# A nanobody against a Cupriavidus XRE family transcriptional regulator

The target regulator: MPRPLPDPTPPSRATIRTIHQLGDRIRATRAGDGIPIDQAARHCGVSVGMLSKLENGKGVNLEHALRVMDGLGLTMLVVPKTHAPWLEQAAAHAVKTGEDAAWGQHTWLEA

The starting nanobody, numbered sequentially rather than by an antibody scheme: QVQLQESGGGLVQPGGSLRLSCAASGTDIGLQVVGWYRQAPGKERELVASIRTDDGTYYAESVEGRFTISRDNVKNTLYLQMNSLKPEDTAMYYCRDFVRRSWGQGTQVTVSS

Predicted structure:
């Protein structure tokens, strides 16, 4: 995705404000796992059409979006907005540390 | 840190059975999406089977009806029961934790007459 290029950059921001941002993150995650969309949909327990709509930023049922996130190893934190900046910084640090040692540790870490 | 250790591979004749195990530490497979990938020589890894946190399962079409994924949360171990094995099932089999994005070392399955 360069032309993604800065574009494989979902790791740099944990805050999602639009369905397009969520869809981009989901598509990048699926692509990074190397899973074709039809297999990913079955793996997540949703239809291919639903996953395609979600990845392209179309409105979908929230329950199905949550199933997709779960199947791809993603989760959502719902917090007051006043906490978002410091949580975003913590998430960015965790990803950066993970890239230096091994990506994929959701180690917020370390607590 | 997450550690995944596969075992149970081997050489088997077509039509035979094997049961793969993936013992996990540093992660709780009952709280994760986990699964099995395989990679045959010269091919890309493919997802063979997975089990979601709600216990829903996925199987690739090439193995559906022949393979069964399961987990034992007490032993923290993921299993793949492989029946009616075919030469096309020959591959290195890996378990994976999708949340931690961790891989095991792999266990070889060879199906040949």
């Amino acid at each position: 995705m360069p032309r993604p290029l800065p574009d494989p950059t979902p790791p740099s921001r944990a805050t999602i404000r639009t369905i397009h941002q969520l869809g981009d993150r989901i598509r990048a995650t699926r692509a990074g796992d190397g899973i074709p969309i039809d297999q990913a949909a079955r793996h997540c327990g949703v239809s291919v059409g639903m996953l395609s709509k979600l990845e392209n930023g179309k409105g979908v049922n929230l329950e199905h979006a949550l199933r997709v996130m779960d199947g791809l190893g993603l989760t959502m934190l719902v917090v007051p907005k006043t906490h978002a900046p410091w949580l975003e910084q913590a998430a960015a640090h965790a990803v950066k540390t993970g890239e230096d040692a091994a990506w994929g540790q959701h180690t917020w870490l370390e607590a | 840190q997450v550690q995944l250790q596969e075992s149970g591979g081997g050489l088997v004749q077509p039509g035979g059975s094997l049961r793969l195990s993936c013992a996990a530490s540093g992660t709780d497979i009952g709280l994760q999406v986990v699964g099995w990938y395989r990679q045959a020589p010269g091919k890309e890894r493919e997802l063979v089977a997975s089990i979601r946190t709600d216990d829903g399962t996925y199987y690739a079409e090439s193995v559906e009806g022949r393979f069964t994924i399961s987990r034992d949360n007490v032993k923290n171990t993921l299993y793949l029961q492989m029946n009616s094995l075919k030469p096309e099932d020959t591959a290195m089999y890996y378990c994976r934790d999708f949340v931690r994005r961790s891989w095991g070392q792999g266990t070889q399955v060879t199906v040949s007459s």

All structures and binding outcomes here were predicted by computation, and none has been measured.

## The CDR loops at target Asp33, His43 and Asp70

With p.Val33His and p.Arg101Val in the binder, predicted binding fell steeply. In the starting design, Val33 in CDR1 rested against target Asp70. Arg101 in CDR3 formed a salt bridge with target Asp33, hydrogen-bonded to the Leu72 backbone and lay against Trp103. Valine offers neither that charge nor that reach, but the mutant could not be placed reliably, so either mutation may have been responsible.

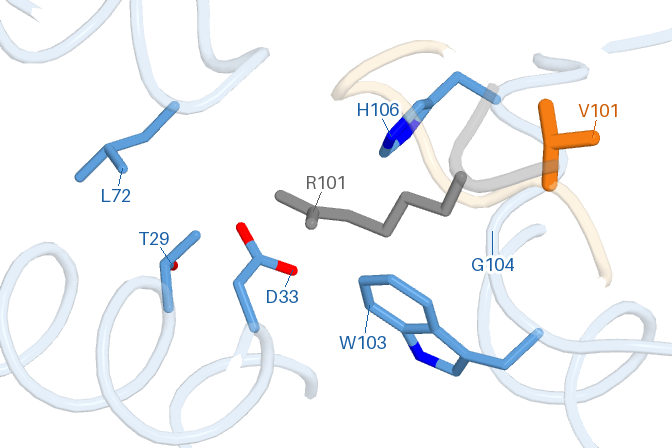
Binder p.Arg101Val near target Asp33, Leu72 and Trp103, overlaid on the starting pose, with the old side chain gray, the new one orange and target residues blue. These views use one predicted model apiece and draw its polar contacts as dashes; a bond that most other predictions lack is treated as absent in the text.

Together, p.Val33Gln, p.Arg52Leu and p.Tyr58Gln were expected to lower affinity greatly. In CDR2, Arg52 had hydrogen-bonded to the backbone of target His43 and touched Cys44, while Tyr58 covered Gln39, Arg42 and His43. No dependable pose emerged. Losing a donor and an aromatic ring plausibly loosened the hold on this helix.

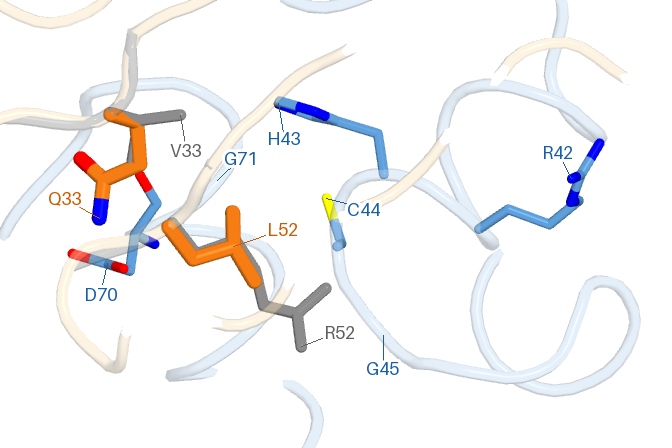
Binder p.Val33Gln and p.Arg52Leu overlaid on the starting pose near target His43, Cys44 and Asp70.

For p.Thr53Ser, p.Tyr59Ile and p.Arg101Ile, the computed call was strongly unfavorable, and the pose was uncertain. In CDR2, Thr53 had hydrogen-bonded to target Asp70, and the Tyr59 backbone to target Arg42. Serine keeps a hydroxyl and isoleucine keeps a backbone, which made the lost charge at binder position 101 the likelier culprit.

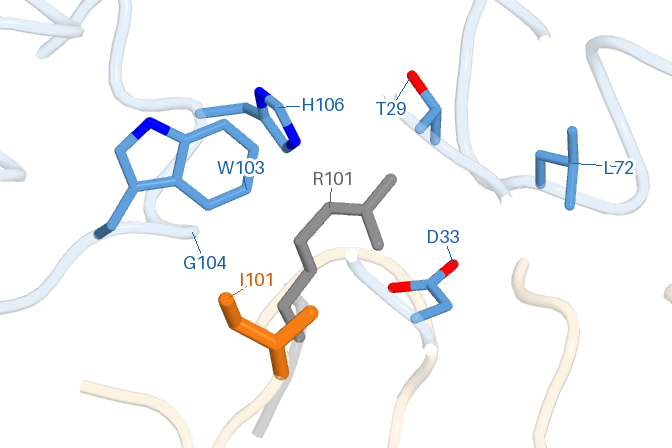
Binder p.Arg101Ile overlaid on the starting pose near target Asp33, Leu72 and Trp103.

## The target helix from Gln39 to Cys44

Against the target, p.Val33Thr with p.Tyr58Phe made for an essentially unchanged binder in the prediction. Phe58 covered target Gln39, Arg42 and His43 as tyrosine had, suggesting that the ring mattered more than its hydroxyl. Thr33 only grazed target His43, Asp70 and Gly71. The starting design remained the current lead.

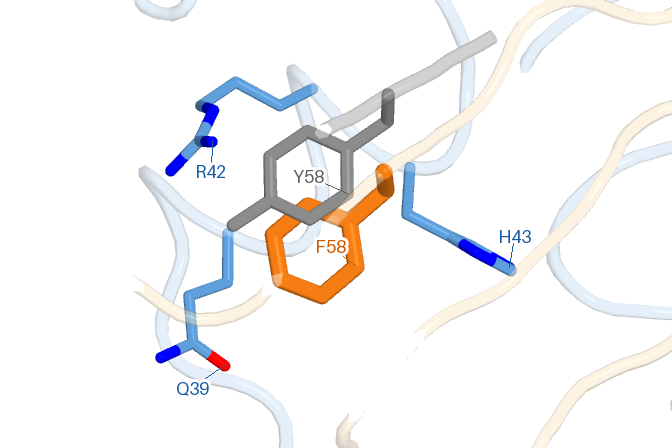
Binder p.Tyr58Phe beside target Gln39, Arg42 and His43.

The mutant carrying p.Gln32His, p.Thr53Ser and p.Tyr58Phe had increased predicted affinity and became the current lead. Ser53 kept the hydrogen bond to target Asp70 without threonine's packing, and Phe58 kept the ring contacts. Position 32 in CDR1 made no lasting contact before or after. The pose shifted, but these contacts did not explain the gain, and no single mutation could be credited.

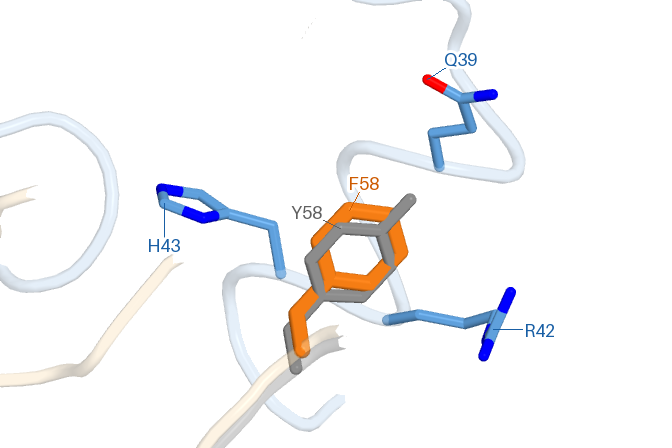
Binder p.Tyr58Phe against target Gln39, Arg42 and His43.

With p.Ser50Gly and p.Phe58Arg added to this lead, modelled binding dropped sharply and no trustworthy pose remained. Ser50 in CDR2 had hydrogen-bonded to target His43, which a glycine, lacking the hydroxyl, could not reproduce. Arg58 also traded a flat ring for a positive charge near target Arg42, where repulsion was plausible.

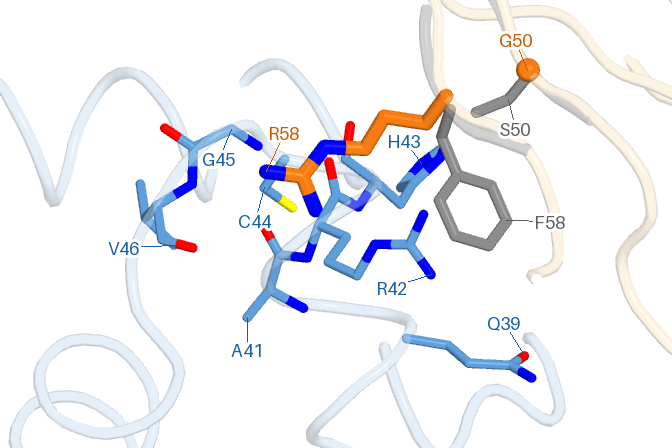
Binder p.Ser50Gly and p.Phe58Arg overlaid on the lead's pose near target Gln39, Arg42 and His43.

## Between target Ile35 and His43

The combination of p.Tyr59Val, p.Phe98Tyr and p.Arg101Thr was expected to weaken binding severely. In the current lead, Phe98 in CDR3 nestled against target Asp33, Ile35 and His43. An added hydroxyl may have fitted poorly there, and threonine could not replace the Arg101 salt bridge. Without a reliable pose, both explanations stayed tentative.

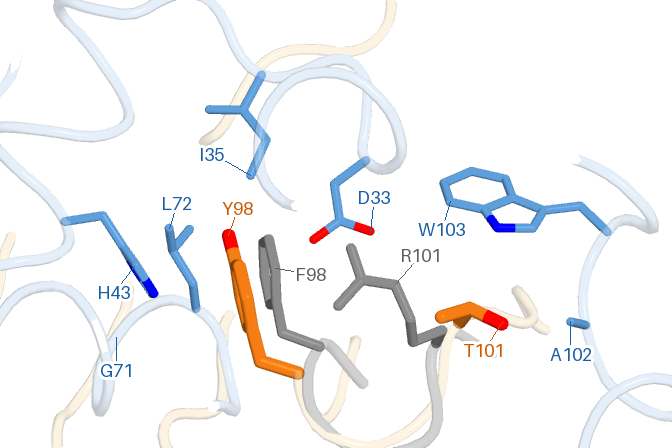
Binder p.Phe98Tyr and p.Arg101Thr near target Asp33, Ile35, His43 and Leu72.

When p.Arg52Ser, p.Ser53Lys and p.Phe98Tyr were evaluated, the prediction was heavily unfavorable, with no convincing placement. Lysine might seem a natural partner for target Asp70, but it may have been too long for the spot where Ser53 bonded. Ser52 probably could not reach the target His43 backbone, and Tyr98 was again a suspect.

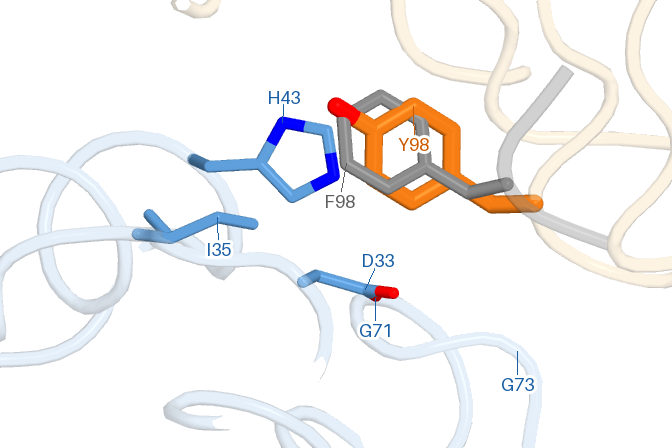
Binder p.Phe98Tyr near target Asp33, Ile35 and His43.

## Target Asp70, Gly71 and their neighbors

Introducing p.Val33Thr and p.Arg100Asn made for a better predicted binder, and both were carried forward in the current lead. Val33 had leaned on target Asp70 and Gly71. Threonine, nearly the same shape, kept the Gly71 contact and added a hydrogen bond to the Asp70 backbone. In CDR3, Arg100 had only brushed target Glu99, and Asn100 made no steady contact. The new bond was a plausible source of the gain, though not an isolated one. Thr33 had not formed it in the earlier mutant, so it seemed to depend on the surrounding pose.

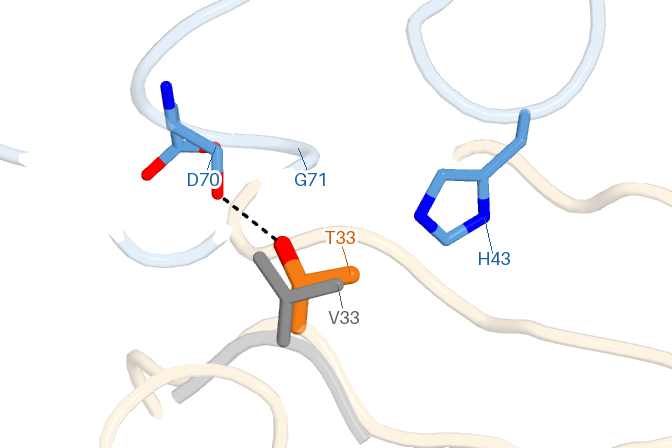
Binder p.Val33Thr beside target His43, Asp70 and Gly71.

The computed affinity of the p.Arg52Asn, p.Phe98Leu and p.Arg101Ile mutant decreased greatly. Asn52 lost target His43 and Cys44 and only skimmed Asp70, while Ile101 hardly reached target Asp33. Leu98 still met target Ile35 and His43, exchanging Asp33 for Ala40. As the pose moved, binder Thr33 gave up its side-chain bond and the Gly71 contact, and its backbone bonded to target His43 and Asp70 instead. Framework Tyr37 lost its bond to the target Asp33 backbone. Apparently the rearrangement could not make up for the arginines.

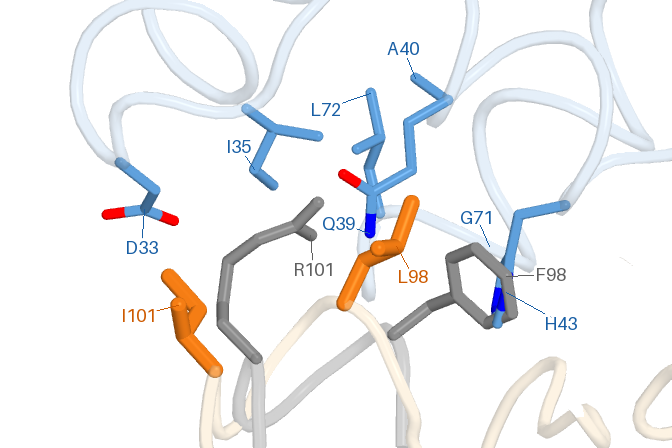
Binder p.Phe98Leu and p.Arg101Ile near target Asp33, Ile35, Ala40 and His43, with the old binder overlaid on the new pose.

With p.Thr33Leu and p.Ser50Ala in place, predicted binding fell a long way and the pose became unreliable. The mutations removed hydroxyls that had bonded to the target Asp70 backbone and to His43, respectively. Valine had been tolerated at binder position 33, so leucine's bulk or the loss of Ser50 seemed likelier causes than the missing threonine hydroxyl alone.

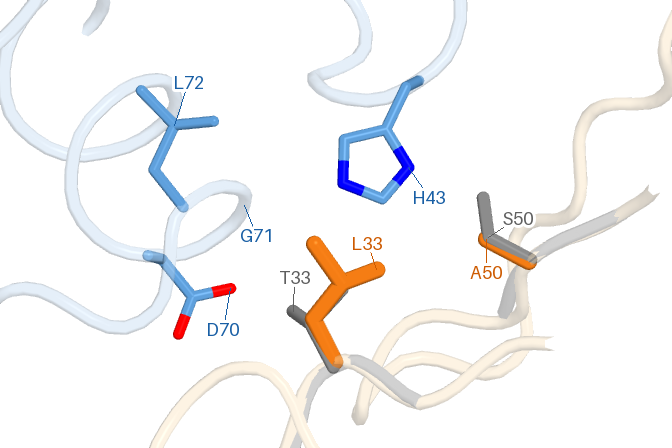
Binder p.Thr33Leu and p.Ser50Ala overlaid on the lead's pose near target His43, Asp70 and Gly71.

Placing p.Ser50Asp and p.Tyr59Asp in the binder was expected to reduce affinity drastically. Acids might have been thought to suit target His43 and Arg42, but no credible pose was found. Tyr59 had bonded through its backbone, so a new charge there had no assured partner. Replacing Ser50 with a carboxylate may have carried a steep cost in shedding water.

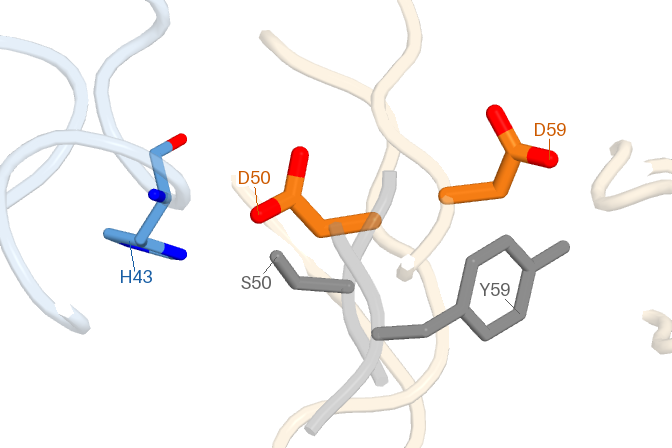
Binder p.Ser50Asp and p.Tyr59Asp with target His43.

The computed verdict on p.Thr33Asn, p.Arg96Asn and p.Phe98Met was also strongly unfavorable, with the placement unresolved. Arg96 in CDR3 had formed a salt bridge with target Asp33, which neutral asparagine could not do. Met98 lacked the ring that had met target Ile35 and His43, and Asn33 lacked threonine's compact, branched shape.

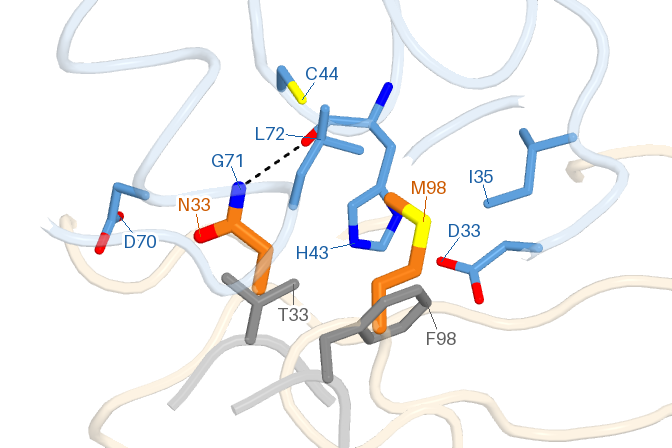
Binder p.Thr33Asn and p.Phe98Met near target Ile35, His43, Asp70 and Gly71.

Against the target, p.Thr33Glu, p.Arg52Val and p.Ser53Thr made for a far worse modelled binder, without a dependable pose. Glu33 would have brought a negative charge toward target Asp70, and Val52 had no side-chain donor for the target His43 backbone. Thr53 had bonded to Asp70 in the starting design and was the least likely offender.

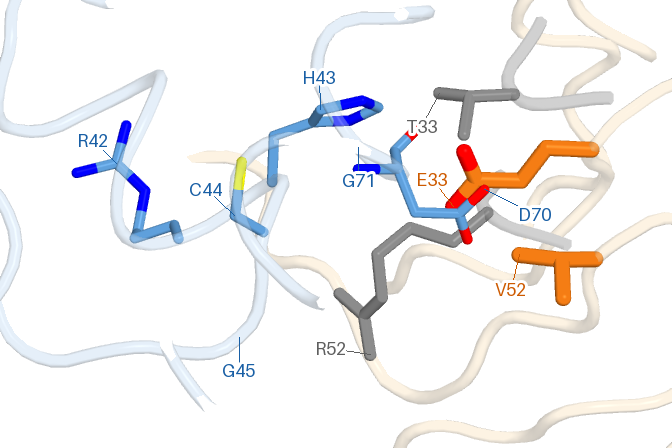
Binder p.Thr33Glu and p.Arg52Val near target His43, Cys44 and Asp70.

## Target Gln39 and the CDR3 contacts

Predicted affinity decreased for the mutant carrying the reversions p.Thr33Val and p.Phe58Tyr. Val33 sat against target Asp70 and Gly71 without the hydrogen bond. Tyr58 kept the ring contacts and gained a bond to target Gln39, and binder Arg45 gained one to target His106. These additions did not compensate, which was consistent with a useful Thr33 hydroxyl, although the two mutations were not separated.

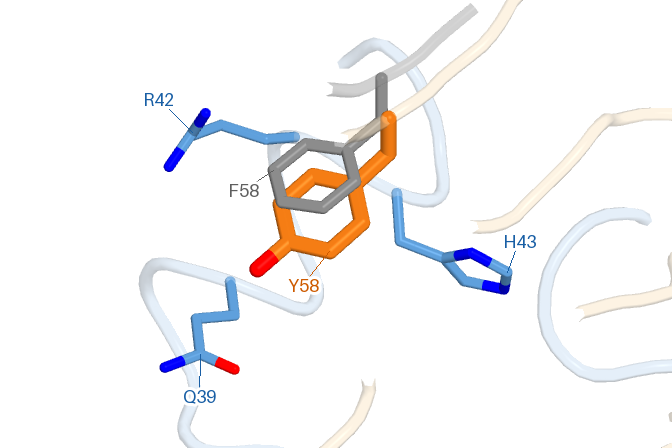
Binder p.Phe58Tyr beside target Gln39, Arg42 and His43.

With p.Phe58His, p.Tyr59Trp and p.Arg101Tyr in place, computed binding fell and the pose shifted. His58 kept the packing and bonded to target Gln39, but Trp59 scarcely reached target Arg42. Tyr101 lay against target His106, giving up Asp33 and Leu72. Binder Leu47 and Arg52 gained backbone-mediated bonds to target Gln39 and Arg42, respectively. However, framework Glu64 lost its salt bridge to Arg42, and Phe98 drew away from target Asp33. The new hydrogen bonds seemed a poor exchange for the charge pairs.

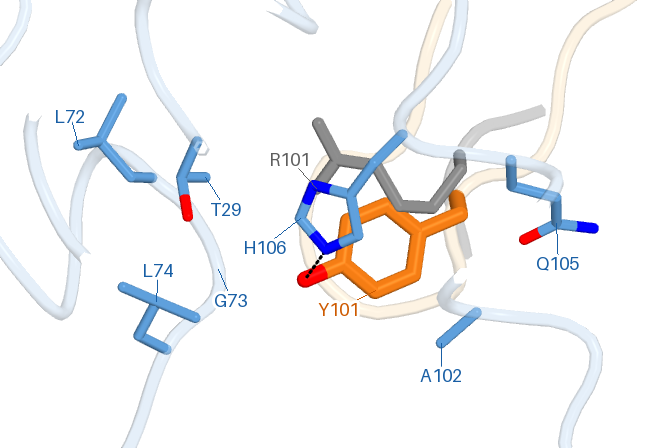
Binder p.Arg101Tyr near target Leu72 and His106.

In CDR3, p.Arg96Phe, p.Phe98Trp and p.Val99Phe were expected to lower affinity substantially. Phe96 lost the salt bridge to target Asp33, and neither it nor Phe99 held a steady contact, whereas Val99 had grazed target Gly73. Trp98 bonded to target Asp33 and met His43 and Leu72, but left Ile35. Binder Thr33 and Ser53 both lost their bonds to target Asp70, suggesting that the bulkier loop disturbed the other CDRs.

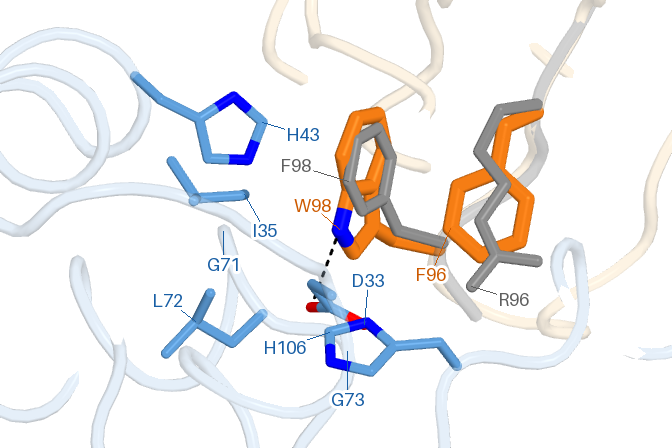
Binder p.Arg96Phe and p.Phe98Trp near target Asp33, Ile35, His43 and Leu72.

## What the target asks of a binder

The best design carried p.Gln32His, p.Val33Thr, p.Thr53Ser, p.Tyr58Phe and p.Arg100Asn. It was predicted to bind far better than the start, with moderate confidence in its interface.

Its sequence: QVQLQESGGGLVQPGGSLRLSCAASGTDIGLHTVGWYRQAPGKERELVASIRSDDGTFYAESVEGRFTISRDNVKNTLYLQMNSLKPEDTAMYYCRDFVNRSWGQGTQVTVSS

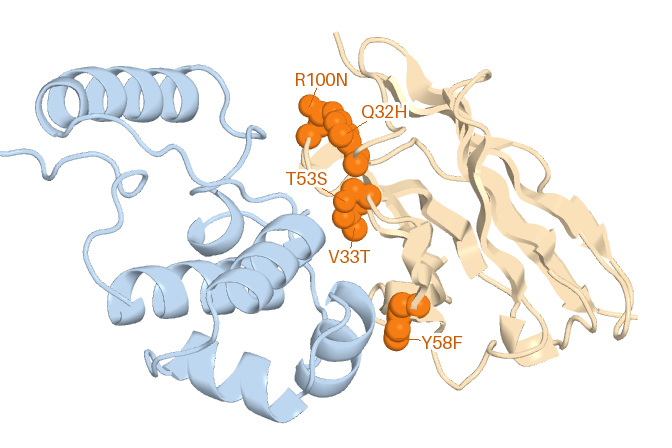
The final complex, with the target pale blue, the binder pale orange and the side chains that differ from the start as orange spheres.

The predictions favored long, positive side chains facing target Asp33, supplied by binder Arg96 and Arg101, with Tyr37 bonding to the Asp33 backbone. Around target His43 they favored a small hydroxyl at binder position 50, a long donor at 52 and phenylalanine rings at 58 and 98, supported by framework Leu47. Target Arg42 was met by binder Glu64 and the Tyr59 backbone. Target Asp70 was best served by small hydroxyl residues, threonine at binder position 33 and serine at 53.

The predictions disfavored mutants that replaced Arg52, Arg96 or Arg101, altered Ser50, Tyr59 or Phe98, put anything larger than valine or threonine at position 33, or abandoned the ring at 58. Because mutations always came in groups, these were patterns rather than verdicts on single residues. On that evidence, a binder should keep its charge pairs and ring contacts, and pursue small polar refinements near target Asp70.